# Nanobody variants against a Solibacillus antibiotic biosynthesis monooxygenase

Target, an antibiotic biosynthesis monooxygenase from Solibacillus (possibly a single domain of it): MFTVTNRICVKKGFGHKMAPAFIASKSLLNWDGFNKVEVNVCTQPEDHDEMNIMSYWDTLEQFESWRISDDFKAIHSRQASGSGESPVISNRVVISEIAGVLAK

Starting nanobody, numbered sequentially along the chain: QVQLVESGGGLVQAGGSLRLSCAASGRTISNYIMGWFRQAPGKERDIVAAISTSGRSTYYADSVKGRFTISRDNAKNTVYLQMNSLKPEDTAVYYCNADPRYGPWYREPQSWGQGTQVTVSS

Computed backbone of the complex, before any changes:
Amino acid sequence: MFTVTNRICVKKGFGHKMAPAFIASKSLLNWDGFNKVEVNVCTQPEDHDEMNIMSYWDTLEQFESWRISDDFKAIHSRQASGSGESPVISNRVVISEIAGVLAK
Amino acid sequence: QVQLVESGGGLVQAGGSLRLSCAASGRTISNYIMGWFRQAPGKERDIVAAISTSGRSTYYADSVKGRFTISRDNAKNTVYLQMNSLKPEDTAVYYCNADPRYGPWYREPQSWGQGTQVTVSS
């Protein structure tokens, strides 16, 4: 099982404001191998907010199938049609294999 | 940084075939989603096809399904586009693309080739 995490630096005050947009798309729920997406917000830095958009996939191939699909492009097209200045300062994508889980 | 060089374009009669090649250098393509895009005069650059890092998953635009085939050879650091049953509407500059597999919430720079012209005459 893999996580694909987009680590986003946003303008101060926008972390919690932007979080609902990252879980708004229902099309992901239909994809084989998709498990969940979590949006984490860190407000500790004084001059920005940090967001981690963490998606959970059974295999990296299943994530890549979605990443190249029309569903992914539709999400990107909607973002491109938005008005105003983006609050995103920077981002970094990290792909990890889950090596262990301790859960209740 | 990966550098991409397309080849194999040219002039072809409608109904004909061409095979485009994209040679990569500077980095291996084994960790990149690879793609072909095209841009006709006065149009925006549109995706034609994409292929996963393993080669097992592919995407095709509706306009080329059944006629075009994307493939990759990671050992040769090369991506191909086999174009069959060509139509005048396929006339465009074709670009190779290397995508480091980032998510939809923010775009990171992708790598692009210089393009190769494909012209399909009736």
């Amino acid at each position: 099982m893999f996580t694909v995490t987009n680590r986003i630096c946003v303008k101060k005050g926008f972390g919690h404001k932007m979080a609902p947009a990252f879980i708004a798309s229902k099309s992901l729920l239909n994809w084989d191998g998709f498990n969940k997406v979590e949006v984490n917000v860190c407000t500790q830095p004084e001059d920005h907010d940090e967001m981690n958009i963490m998606s959970y996939w059974d295999t990296l191939e299943q994530f890549e199938s979605w990443r190249i699909s029309d569903d992914f492009k539709a999400i990107h097209s909607r973002q491109a049609s938005g008005s105003g200045e983006s609050p995103v300062i920077s981002n970094r994508v990290v792909i990890s294999e889950i090596a262990g889980v301790l859960a209740k | 940084q990966v550098q991409l060089v397309e080849s194999g374009g040219g002039l072809v009669q409608a109904g004909g075939s061409l095979r485009l090649s994209c040679a990569a250098s500077g980095r291996t393509i084994s960790n990149y989603i690879m793609g072909w895009f095209r841009q006709a005069p006065g149009k925006e650059r549109d995706i034609v096809a994409a292929i996963s890092t393993s080669g097992r998953s592919t995407y095709y635009a509706d306009s080329v399904k059944g006629r075009f085939t994307i493939s990759r050879d990671n050992a040769k650091n090369t991506v191909y586009l086999q174009m069959n049953s060509l139509k005048p509407e396929d006339t465009a500059v074709y670009y190779c693309n290397a995508d480091p597999r980032y998510g939809p919430w923010y775009r990171e720079p992708q790598s692009w080739g210089q393009g190769t012209q494909v012209t399909v005459s009736s």

All structures, and all gains, losses and neutral effects described here, are computed rather than measured.

## Trial 1: W105Y/Y106N

Both swaps fall in the binder's CDR3, where W105 packs against target F22 and Y106 against target N91. Once W105Y/Y106N is introduced, the nanobody is predicted to bind more tightly, and the variant becomes the parent sequence.

The pose shifts. Y105 has no stable partner, while N106 lies against target R92 and hydrogen-bonds to the backbone of V93. Binder Y102 gains contacts with target F63 and R67, whereas binder R101 loses its salt bridge to target E64 and sits near the like-charged R67. An amide suits the backbone of a strand, which may contribute, but the two swaps cannot be separated.

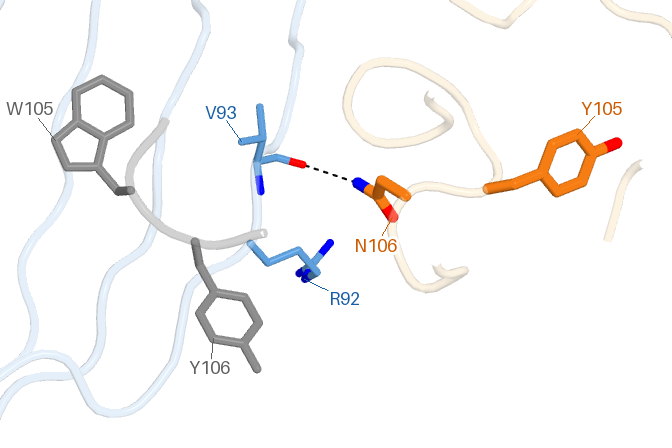
W105Y/Y106N near target R92 and V93, with the old binder laid onto the new pose, old side chains gray, new ones orange and target residues blue. Throughout, dashed lines are the polar contacts of just the one model drawn; only those that persist from model to model count as bonds in the text.

## Trial 2: R101I/R107Q

These CDR3 arginines each face a positive charge: R101 is near target R67, and R107 rests on target R92. The computed verdict on R101I/R107Q is a roughly equivalent binder, so the parent sequence stays.

I101 only grazes target F63, E64 and I95, and Q107 still rests on R92. Binder Y102 turns from target F63 and R67 to E64. Any relief of charge repulsion may be offset by this exchange.

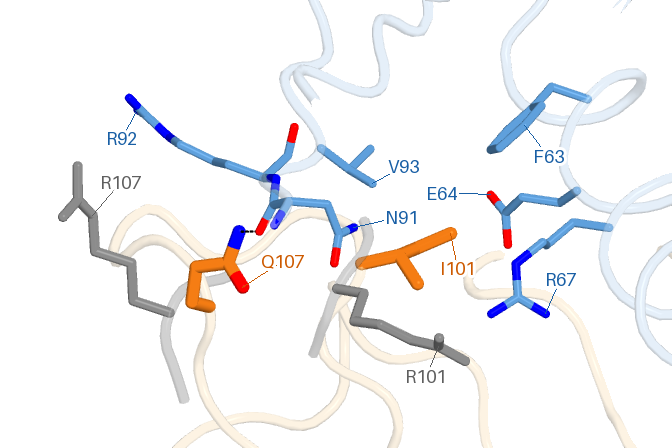
R101I/R107Q with target F63, E64, R67, N91, R92 and V93.

## Trial 3: S57Y

Binder S57, in CDR2, hydrogen-bonds to target E61 through both backbone and side chain, and packs against S65 on the same helix. In silico, S57Y should lower affinity sharply, and it is discarded.

The variant cannot be placed on the target with confidence, so its contacts are unknown. A tyrosine ring probably cannot reproduce the short-range bonds that serine makes to E61.

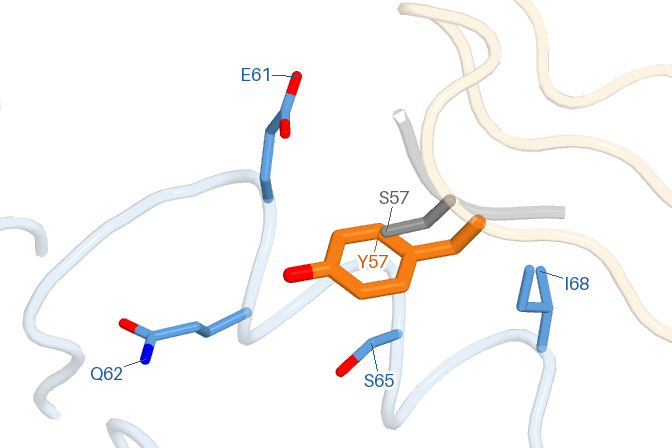
S57Y with target E61, Q62, S65 and I68.

## Trial 4: S52T/S57Y

The same tyrosine is now paired with a swap at CDR2 S52, which hydrogen-bonds to target E61 and packs against E64. For S52T/S57Y, predicted binding worsens, and the parent sequence is retained.

T52 keeps the hydrogen bond and adds packing on E61. Y57 lies against target E61 and S65 without bonding to either. Binder S54 gains a backbone bond to E61, but the salt bridges from binder R56 to target E61 and from binder D99 to target R67 disappear. Packing appears to be a poor substitute for these polar contacts.

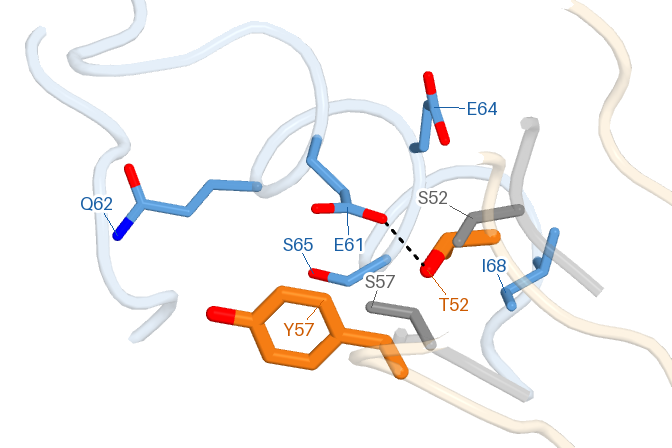
S52T/S57Y with target E61, Q62, E64, S65 and I68.

## Trial 5: S54K/R101I

In the parent sequence, CDR2 S54 hydrogen-bonds to target E61, and CDR3 R101 lies near target R67. With S54K/R101I in place, the nanobody is expected to bind more weakly, and the pair is dropped.

K54 scarcely reaches E61 despite its opposite charge. I101 packs against target F63 and R67, while binder I33 and Y59 lose contact with target E64 and S69, respectively. The missing serine bond is a plausible cause, although this trial alone cannot assign it.

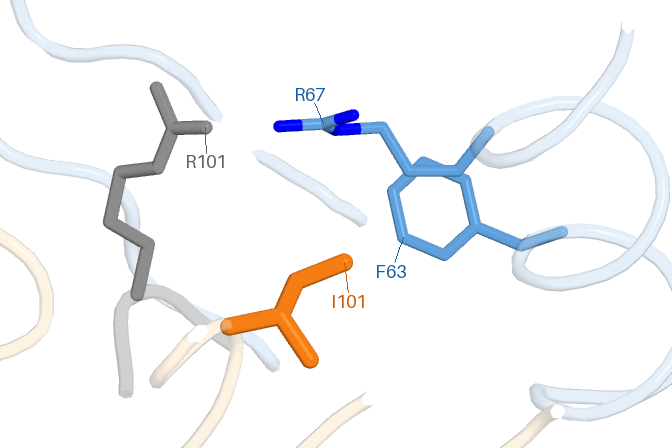
The R101I swap with target F63 and R67.

## Trial 6: S52T

Alone, this swap adds just a methyl group to the binder serine that contacts target E61 and E64. The modelled verdict on S52T is a severely impaired binder, and it is not kept.

T52 again bonds to E61 and packs against both glutamates, but binder S57 loses target S65 and binder N106 loses target R92. The branched side chain may nudge a closely fitted loop out of place. The contacts explain neither the size of the drop nor why S52T and S57Y each fare worse alone than together.

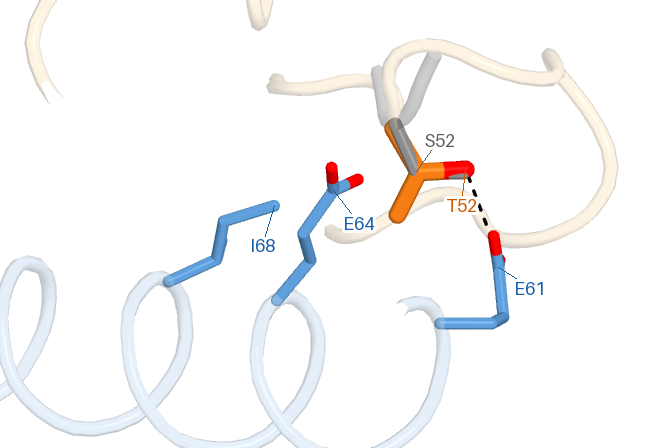
S52T with target E61, E64 and I68.

## Trial 7: R101I

This trial isolates the swap of binder R101, whose charge lies close to that of target R67. By calculation, R101I should leave affinity essentially unaltered, and the parent sequence stands.

I101 packs against target F63 and R67, but binder Y102 gives up target R67 and V93 in favor of E64. One residue's gain seems to cancel its neighbor's loss. The result also points to S54K as the likely liability in trial 5.

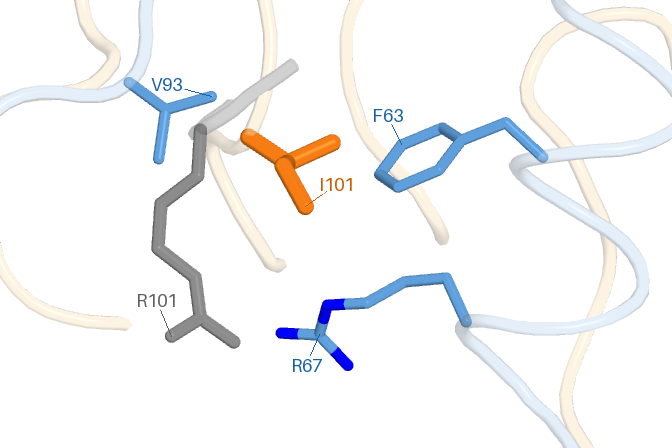
R101I with target F63, R67 and V93.

## Trial 8: S52T/R107Q

Binder S52 sits against target E61 and E64, and binder R107 against target R92. When S52T and R107Q are combined, predicted binding declines, and neither is carried forward.

T52 keeps its bond to E61, and Q107 stays on R92. As with S52T alone, binder N106 loses target R92 and binder S57 loses its packing on target S65, although S57 now hydrogen-bonds to that residue. The drop is milder, but every variant carrying T52 falls below the parent sequence.

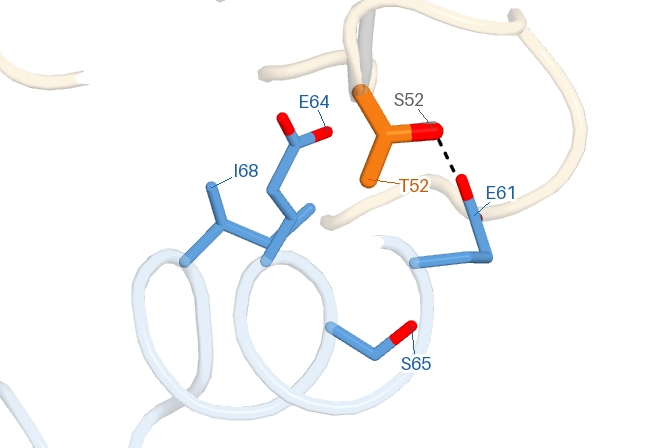
The S52T swap with target E61, E64, S65 and I68.

## Trial 9: T53R/Y102L

CDR2 T53 packs against target E64 and bonds to it through backbone and side chain. CDR3 Y102 contacts target F63, R67, V93 and I95, with a hydrogen bond to R67. Once T53R/Y102L is introduced, the nanobody becomes a tighter binder in the model, and this variant is the new parent sequence.

R53 preserves the backbone bond and packing and forms a salt bridge with E64. L102 settles against target F63, E64 and I95, while binder I33 loses E64. Charge pairing and a compact nonpolar side chain on a largely hydrophobic patch are both plausible benefits, but their shares are unresolved.

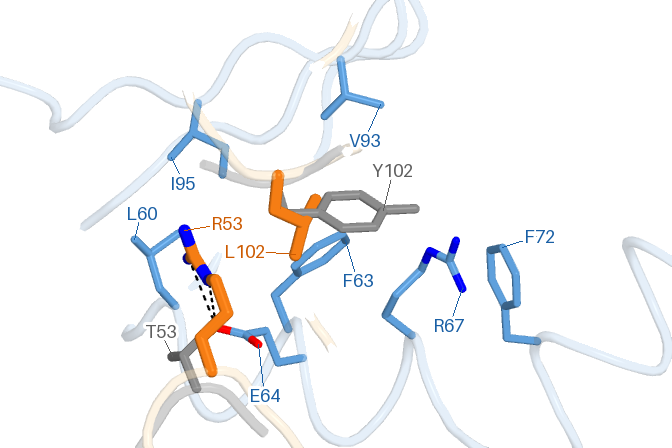
T53R/Y102L with target L60, F63, E64, R67, F72, V93 and I95.

## Trial 10: R101I

With leucine now beside it, binder R101 makes only glancing contact with target N91 and V93. The computed verdict on R101I in this background is an improved binder, and the swap joins the parent sequence.

I101 packs against target F63, R67 and V93, and binder I33 trades target I68 for E64. The same swap was neutral in trial 7, where it cost Y102 several contacts. L102 does not rely on R67 or V93, so the two nonpolar residues can probably share the patch without competing.

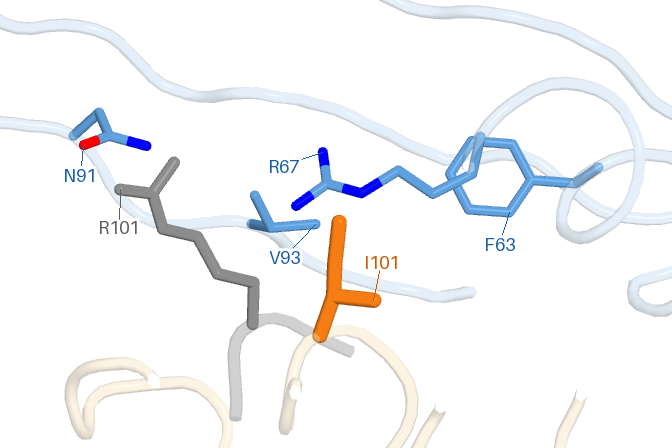
R101I with target F63, R67, N91 and V93.

## Trial 11: S57N/Y59H

In CDR2, S57 bonds to target E61 and touches S65, while Y59 spans target I68, S69, D70 and K73 and hydrogen-bonds to D70. In silico, S57N/Y59H should reduce affinity steeply, so it is set aside.

N57 keeps a side-chain bond to E61 but loses the backbone bond and the S65 contact, and binder S52 and S54 also release E61. H59 retains the D70 bond but no longer reaches K73. A new salt bridge from binder D46 to target K73 and extra packing by binder I33 do not compensate. Disruption around E61 is a likely cause, though neither swap is tested alone.

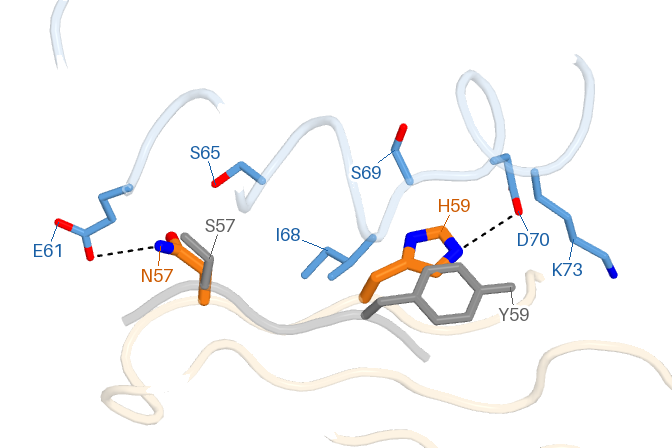
S57N/Y59H with target E61, S65, I68, S69, D70 and K73.

## Trial 12: R53G

Binder R53 engages target E64 through a salt bridge, packing and a backbone hydrogen bond. With R53G, predicted binding deteriorates greatly, and arginine is retained.

No reliable pose emerges. Both threonine and arginine offer E64 a polar side chain, whereas glycine offers none and may also loosen CDR2.

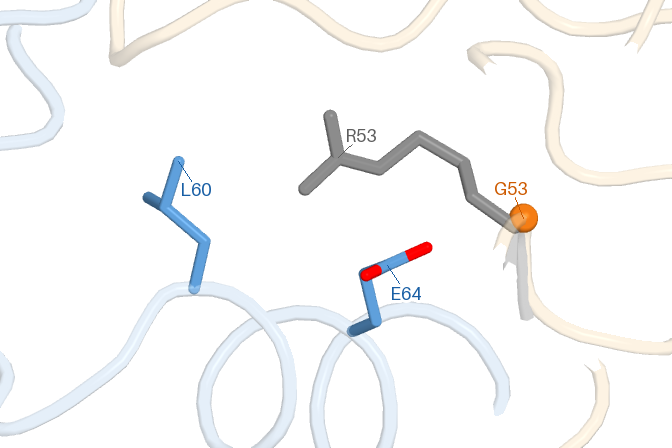
R53G with target L60 and E64, the variant laid onto the earlier design's pose.

## Trial 13: S54R

This swap replaces the binder's S54 hydroxyl, which bonds to target E61, with a long cationic group. Once S54R is introduced, the nanobody is predicted to be a much weaker binder, and the parent sequence is unchanged.

R54 does form a salt bridge with E61, but binder S52 and S57 lose their hydrogen bonds to that glutamate. Added contacts with target S65 and I68 do not make up for this. Together with the lysine variant, the result suggests that fit matters more here than complementary charge.

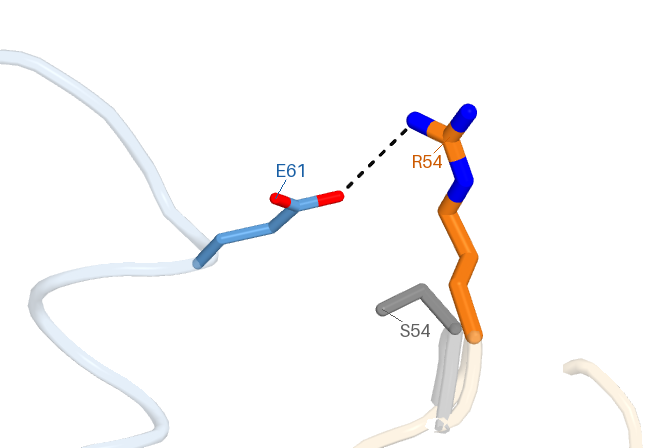
S54R with target E61.

## Trial 14: R53T/Y59K

Binder R53, the partner of target E64, reverts to threonine, and lysine replaces Y59, which covers target I68, S69, D70 and K73. The modelled verdict on R53T/Y59K is a strongly impaired binder, and it is rejected.

The pose shifts. T53 keeps a side-chain bond and packing with E64, without the salt bridge or backbone bond, and K59 touches only I68. Binder I33, I47 and S57 lose target E64, K73 and S65, respectively. Since earlier parent sequences tolerate T53, loss of the broad tyrosine ring is suspect, but both swaps may contribute.

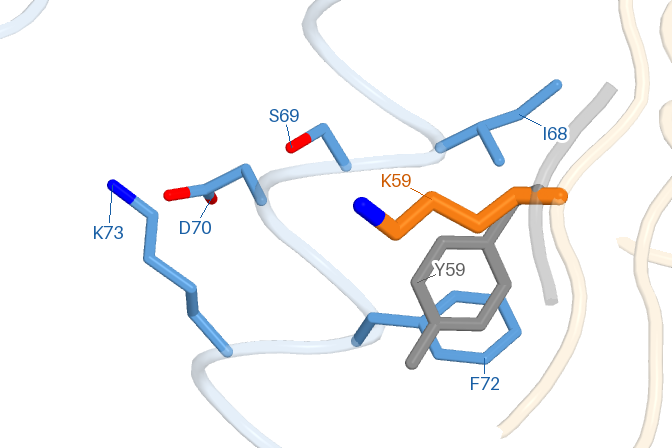
The Y59K swap with target I68, S69, D70, F72 and K73.

## Trial 15: R107Y

CDR3 R107 packs against target R92 despite their shared charge. By calculation, R107Y should have little effect on affinity, and it is not adopted.

Y107 finds no lasting contact, and binder I101 loses target F63. Reduced repulsion may balance the lost packing, or position 107 may simply contribute little.

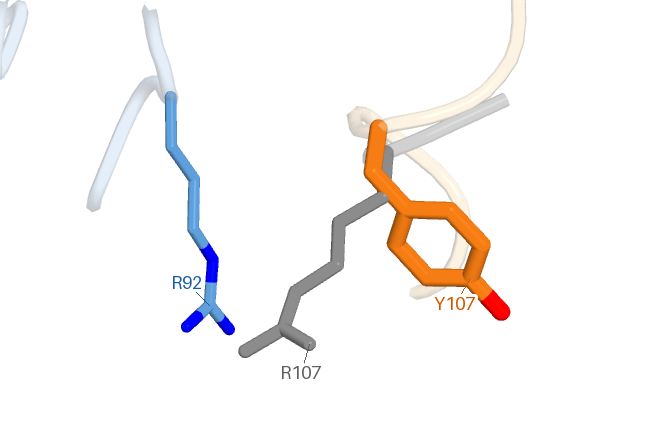
R107Y with target R92.

## Trial 16: R56K

CDR2 R56 packs against target E61 and forms a salt bridge with it. For R56K, predicted binding holds, and the parent sequence stays as it is.

K56 barely contacts E61, and the rest of the interface is preserved. This salt bridge therefore seems less important than the nearby serine bonds, although the retained positive charge may still help.

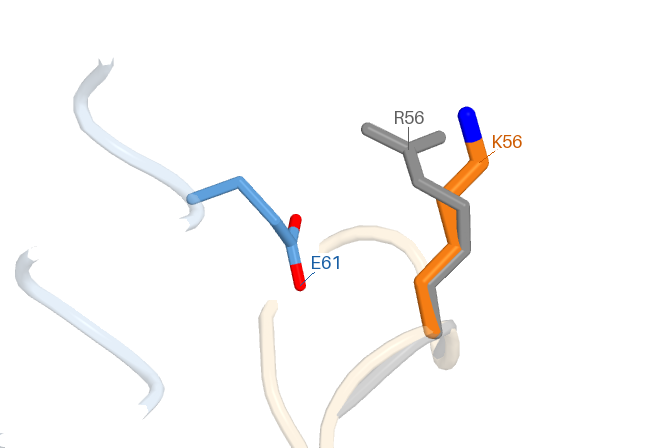
R56K with target E61.

## Final design

The best design carries T53R/R101I/Y102L/W105Y/Y106N, from trials 1, 9 and 10. It is predicted to bind far better than the starting nanobody, with a confidently modelled interface.

Final sequence: QVQLVESGGGLVQAGGSLRLSCAASGRTISNYIMGWFRQAPGKERDIVAAISRSGRSTYYADSVKGRFTISRDNAKNTVYLQMNSLKPEDTAVYYCNADPILGPYNREPQSWGQGTQVTVSS

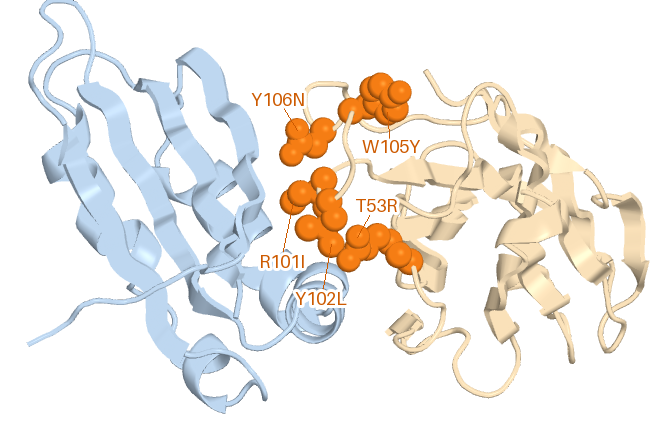
The whole final complex, with the target pale blue, the binder pale orange and side chains that differ from the start as orange spheres.

## What the target wants from a binder

The predictions favor small hydroxyl side chains around target E61, supplied by binder S52, S54 and S57. The neighboring E64 suits a longer partner, with arginine at binder position 53 providing both packing and a salt bridge. Tyrosine is preferred at 59, where it covers target I68 to D70 and K73, although its replacements are tested only alongside other swaps.

In CDR3, the predictions favor aliphatic residues on the patch formed by target F63, V93 and I95, with I101 helping only in the background that contains R53 and L102. Binder N106 bonds to the backbone of target V93 and binder D99 pairs with target R67, though neither contribution is isolated. Positions 56 and 107 tolerate lysine and tyrosine, respectively.

The models argue against glycine at 53, against losing the ring at 59, and above all against enlarging the serines around target E61, even by a methyl group or to gain a salt bridge.